Interviewer: The target is a UTRA domain-containing protein from Streptacidiphilus: MLIVRATTDITDRLRIEPGEAVVLRRMLRYMDGEPWSVEESHYPVGLAASTALMAPDPVVGGDEVALADAGHVETGCVDELCARMPNPEEAQWFQAGPGVPLLVQLRTGYTESGPVRVTETRYSADRNRLIYSLGSLSGLDGSLASLGGIGNLGAPAEI

The starting minibinder is: DDTHVPIDLDYDDDGKVRIELDLEFGEDRLRMRVRVDENGEERTIDLEVDADDDAVAEIPKDGDVLTIIVRDSSGKSESVTFDLDTGTLTKSEN

This is the structural model for those sequences.
Amino acid sequence: MLIVRATTDITDRLRIEPGEAVVLRRMLRYMDGEPWSVEESHYPVGLAASTALMAPDPVVGGDEVALADAGHVETGCVDELCARMPNPEEAQWFQAGPGVPLLVQLRTGYTESGPVRVTETRYSADRNRLIYSLGSLSGLDGSLASLGGIGNLGAPAEI
Amino acid sequence: DDTHVPIDLDYDDDGKVRIELDLEFGEDRLRMRVRVDENGEERTIDLEVDADDDAVAEIPKDGDVLTIIVRDSSGKSESVTFDLDTGTLTKSEN
């Protein structure tokens, strides 16, 4: 857990003042011992204060539990997806070959009162696909909606 | 212009230790006051660096070892390490 002055990309999406402090929570994820994703979640300090988000420990049940305990229940999100080349540290961590880009998801989570977090997730594009299921789908059970080894499922209503 | 951030860390596996942090994220200074209450006895450690746009407070934890760090953009830092098992505090500067 870190506390930093947020970049403009983050402050614009959180609707907070430029350079305002945020709590940054980083999660490194592995699948079968292989590097899988880097997840960086940003919270306004005023929102995160006096919550489990301020502790270095993982939040039991995920960071959304700490938000809900503080009265911030997410009702939706906006995802921005792009690809870019990794920097040297990212390429080393992902063990990515030459010419393998990152798939980057930037998710802004909203309550009825507005944005509450911005999460950047980086994936190596050689081993990941983002799957979004929208609307009511006949025959969707739970096997594709699960994150159990086939990549990130992009069903935003999981909140 | 100063942002004060209270941080309460409750590691009471044996009911002995409470850690309270007060981060002051100011224009000219980044300060962290570390209060450790051990069986009703309080110790206070102050960490400080010159603040700039890239100044960072960091609270890493590795097993039972908690570190509280303030760092400026030049890499100058002050830190305290607290062993949650032994209660040993070690202050460091770089």

Designer: Every structure and effect here is computed rather than measured, resting on a prediction model's assessment of the interface.

Interviewer: What does I7V+G26Q do to the binder?

Designer: I7 rests against target M54, and loop residue G26 makes a backbone hydrogen bond to target R5. Predicted binding is much weaker. V7 still meets M54, but Q26 only grazes R5. A smaller side chain at 7 or a less flexible loop could be responsible.

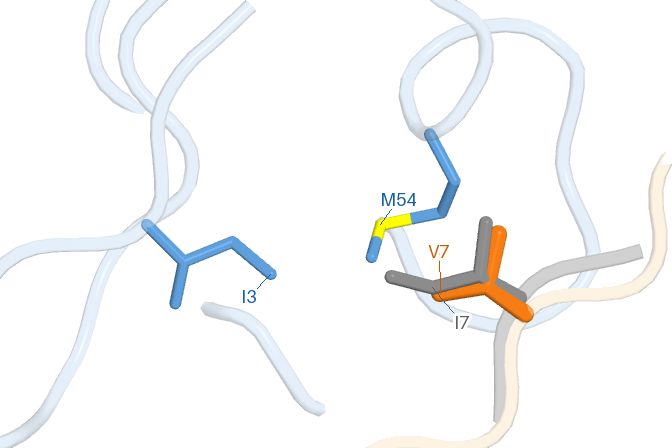
I7V beside target I3 and M54, with the old side chain gray, the new one orange and target residues blue. In every panel, a dashed line is a polar contact in that particular model; only those that persist from model to model count as bonds in the text.

Interviewer: What about D8M+E93S?

Designer: Neither residue has a steady partner on the target. Predicted binding is essentially unchanged, probably because the replacements find none either.

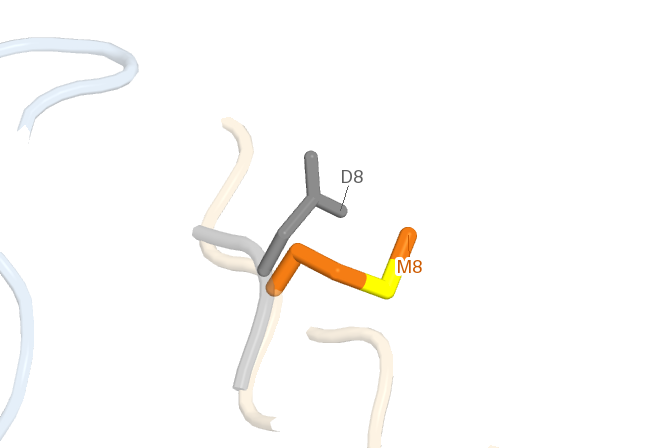
D8M, with no target residue near enough to draw.

Interviewer: And I59V?

Designer: I59, on strand 5, pairs its backbone with target M1 and lies against M1 and P56. The variant is about as likely to bind, by the model. Valine keeps these contacts, so the extra carbon seems dispensable. The starting design remains the current lead.

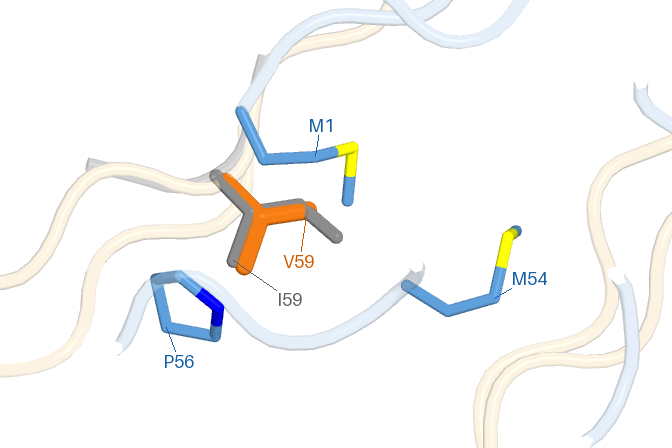
I59V with target M1, M54 and P56.

Interviewer: How does F25W+I59V fare?

Designer: F25, on strand 2, covers target I3, V4 and R5, while I59 meets M1 and P56. This is a poorer predicted binder. W25 reaches target A21 but leaves I3, V59 leaves P56, and binder Y11 loses its hydrogen bond to target D57. Since I59V alone is neutral, the larger ring probably shifts the fit in this setting.

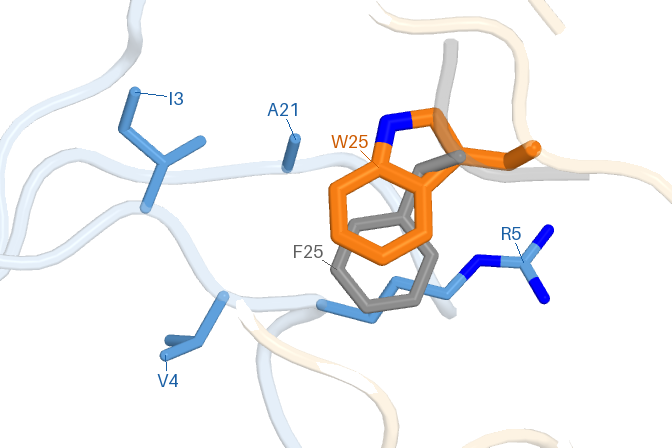
F25W with target I3, V4, R5 and A21, the old binder laid onto the new pose.

Interviewer: And D8M+F25W+V56Q+I59V?

Designer: V56 touches target L2 and V4, and the other three start as described. Predicted binding is stronger, making this the current lead. W25 now spans target I3, V4, R5 and A21, V59 keeps P56, and Q56 retains V4, although binder G26 loses its bond to R5. Adding D8M+V56Q may help the tryptophan settle, but neither swap is isolated.

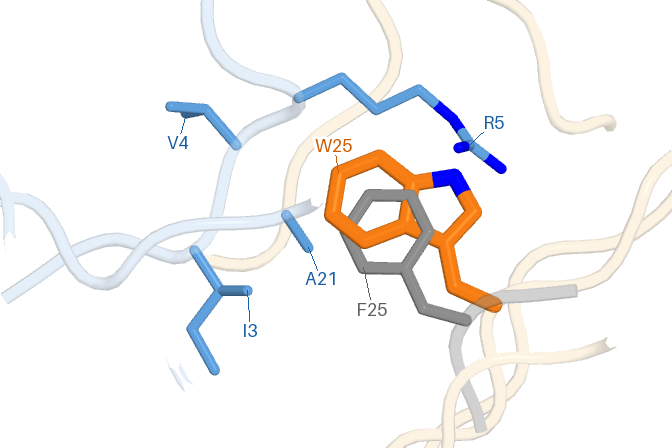
F25W with target I3, V4, R5 and A21.

Interviewer: What happens with P6F+Y11G+D53L+V59A?

Designer: P6 and D53 brush target M54 and R5 respectively, Y11 hydrogen-bonds to target D57, and V59 meets M1 and P56. The variant is far less likely to bind, by the model, and has no reliable placement. Trimming Y11 and V59 may remove needed support, though the causes can't be separated.

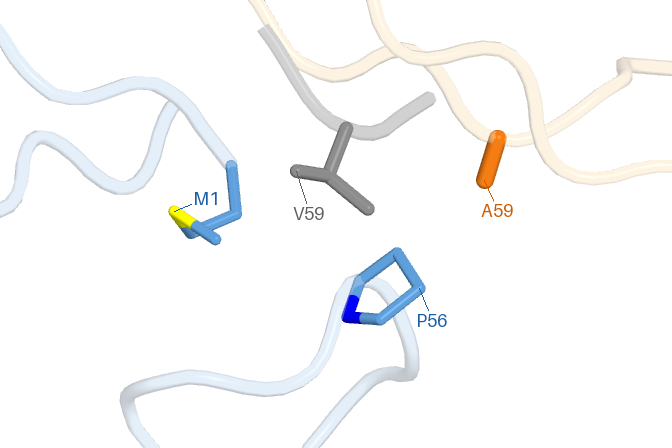
V59A with target M1 and P56, the variant laid onto the earlier pose.

Interviewer: And D53G+A57Y+E58A+V59S?

Designer: D53 skims target R5, A57 and V59 pair backbones with target I3 and M1, and E58 leans on L2. These swaps are predicted to impair binding severely. The model finds no convincing arrangement, so disruption of the strand pairing is only an inference.

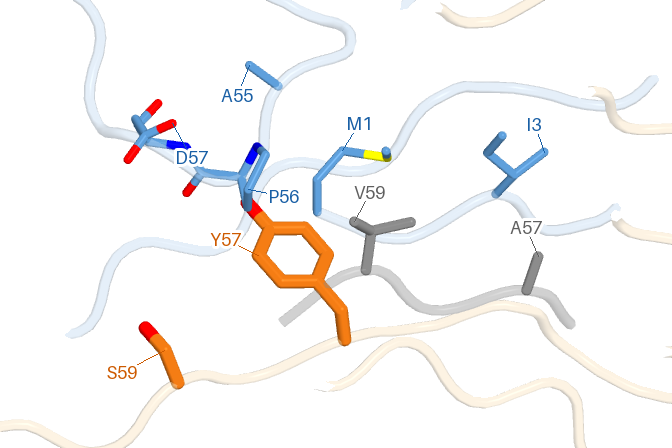
A57Y+V59S with target M1, I3, A55, P56 and D57, the variant laid onto the earlier pose.

Interviewer: What does L9F do?

Designer: L9, on strand 1, sits against target loop residues A55 and P56. Predicted binding is weaker. F9 touches the same pair, and binder L66 gains P56, so the contacts don't explain the decline.

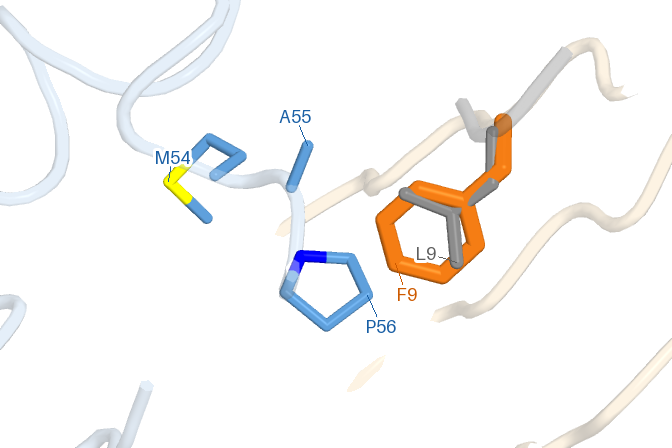
L9F with target M54, A55 and P56.

Interviewer: How about I7L+L23M+D52S+K61L?

Designer: I7 touches target I3 and M54, L23 touches I3, and D52 grazes R5. K61 lies along target P56 and D57, forming a salt bridge with the latter. This is a much poorer predicted binder. M23 and S52 keep similar contacts, but L7 loses I3 and L61 loses D57. The missing charge pair and thinner packing may both contribute.

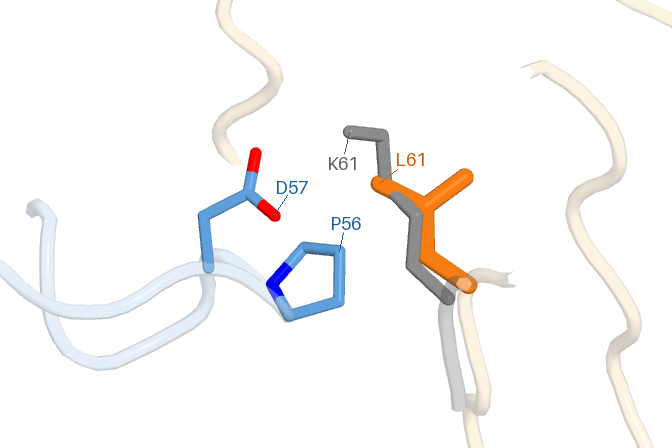
K61L with target P56 and D57.

Interviewer: And P6A+A57E+E58V+K61L?

Designer: P6 brushes target M54, A57 pairs with I3, E58 meets L2, and K61 bridges to D57. Predicted binding is far weaker, with no trustworthy pose. Leucine again cannot form the salt bridge, and a charge at 57 may suit its nonpolar surroundings poorly.

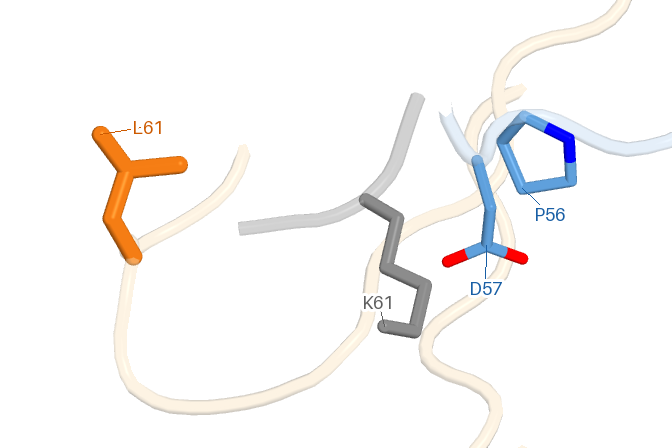
K61L with target P56 and D57, the variant laid onto the earlier pose.

Interviewer: What about P60R?

Designer: P60, on strand 5, makes only glancing contact with target P56. The swap is predicted to improve binding and joins the current lead. R60 hardly reaches P56 either, so contacts offer no explanation. Replacing proline, which restricts the backbone and lacks an amide hydrogen, may allow a more regular strand.

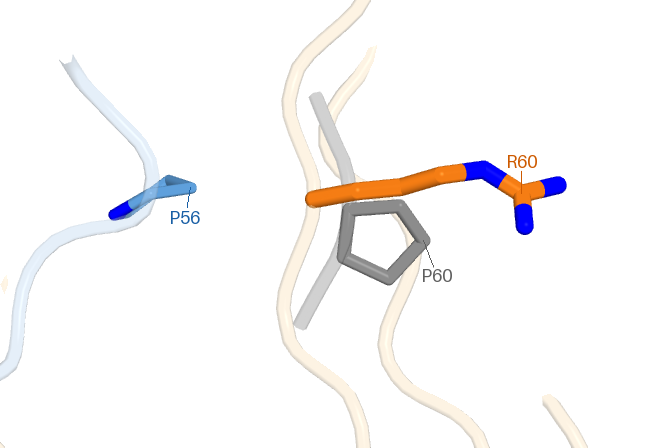
P60R with target P56.

Interviewer: How does D1Q+D53E+Q56F+A57P fare?

Designer: D1 has no steady contact, D53 grazes target R5, Q56 skims target L2 through V4, and A57 pairs with I3. The variant is much less likely to bind, by the model. F56 settles against L2 and V4, and P57 keeps a backbone bond to I3, but binder I7 and L9 lose target M54 and A55. Proline may distort the strand, though it isn't tested alone.

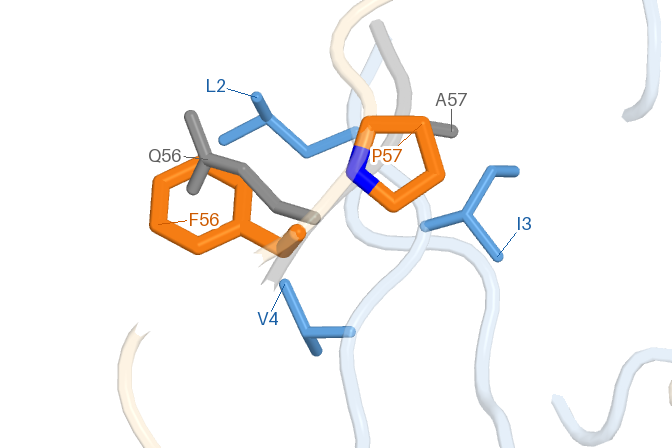
Q56F+A57P with target L2, I3 and V4.

Interviewer: And W25F+Q56R+V59I+K61P?

Designer: W25 covers target I3 through R5, Q56 skims that strand, V59 meets M1 and P56, and K61 bridges to D57. Predicted binding is far weaker. The binder moves to another surface, around target D79 to M85, where its R56 faces the like charge of target R84. F25 and I59 both fit the original site in the starting design, so suspicion falls on Q56R or K61P.

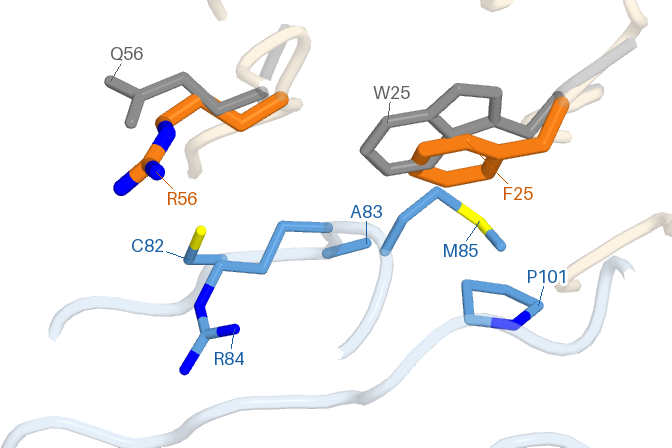
W25F+Q56R with target C82, A83, R84, M85 and P101, the old binder laid onto the new pose.

Interviewer: What does W25D do?

Designer: W25 lies across target I3, V4 and R5. The variant is a poorer predicted binder. D25 forms a salt bridge with R5, which apparently can't replace the ring's broad packing.

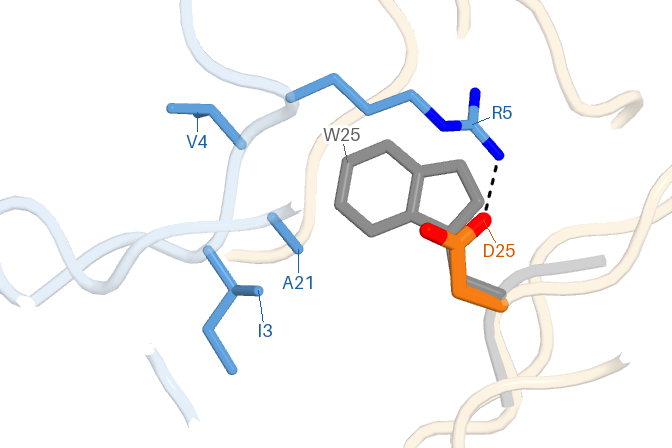
W25D with target I3, V4, R5 and A21.

Interviewer: And D1L+I7F?

Designer: D1 lacks a steady partner, and I7 rests on target M54. This is a better predicted binder and becomes the current lead. L1 touches target E20 and makes a backbone hydrogen bond to R5, as binder W25 now does too. F7 spans target M1, I3 and M54, plausibly filling that nonpolar patch more fully. Either swap could supply the gain.

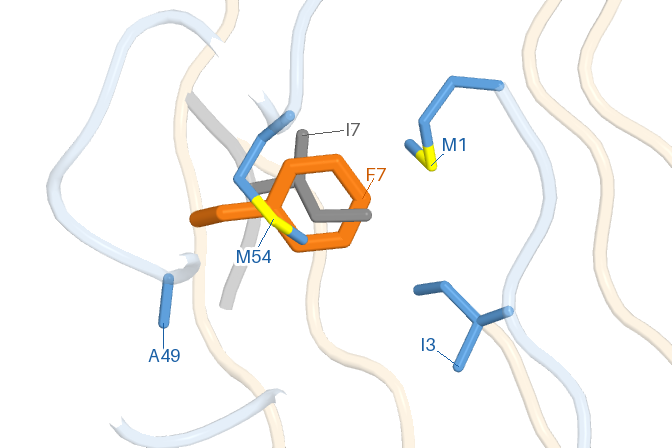
I7F with target M1, I3, A49 and M54.

Interviewer: Which design is best overall?

Designer: The one carrying D1L+I7F+D8M+F25W+V56Q+I59V+P60R, a far better predicted binder than the start, with a confidently modelled interface: LDTHVPFMLDYDDDGKVRIELDLEWGEDRLRMRVRVDENGEERTIDLEVDADDDAQAEVRKDGDVLTIIVRDSSGKSESVTFDLDTGTLTKSEN

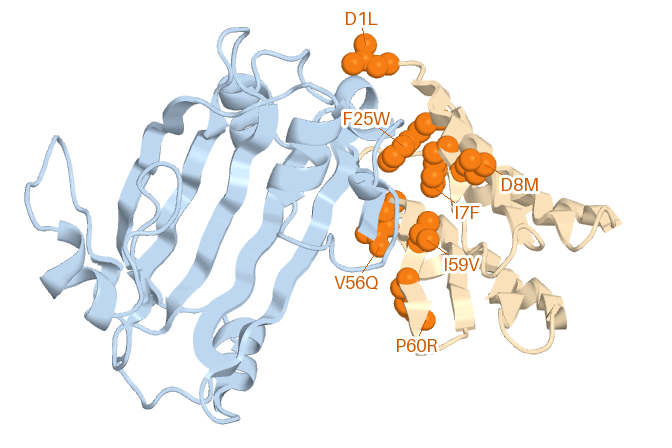
The final complex, target pale blue and binder pale orange, with side chains that differ from the start as orange spheres.

Interviewer: What does this target want from a binder?

Designer: The predictions favor a binder strand whose positions 57 and 59 pair backbones with target I3 and M1, using alanine at 57 and valine or isoleucine at 59. Arginine is preferred to proline at 60. They also favor nonpolar cover: an aromatic ring at binder 25 over target I3 through R5, L23 on target I3, V5 on target V45, and F7, introduced alongside L1, over target M1, I3 and M54. At target D57, the best designs keep a hydrogen bond from binder Y11 and a salt bridge from K61.

The predictions argue against aspartate at 25 and phenylalanine at 9. Less certainly, because the swaps come in groups, they disfavor replacing G26, A57 or K61, or shrinking 59 below valine. Context matters too: F25W+I59V weakens predicted binding by itself but strengthens it together with D8M+V56Q.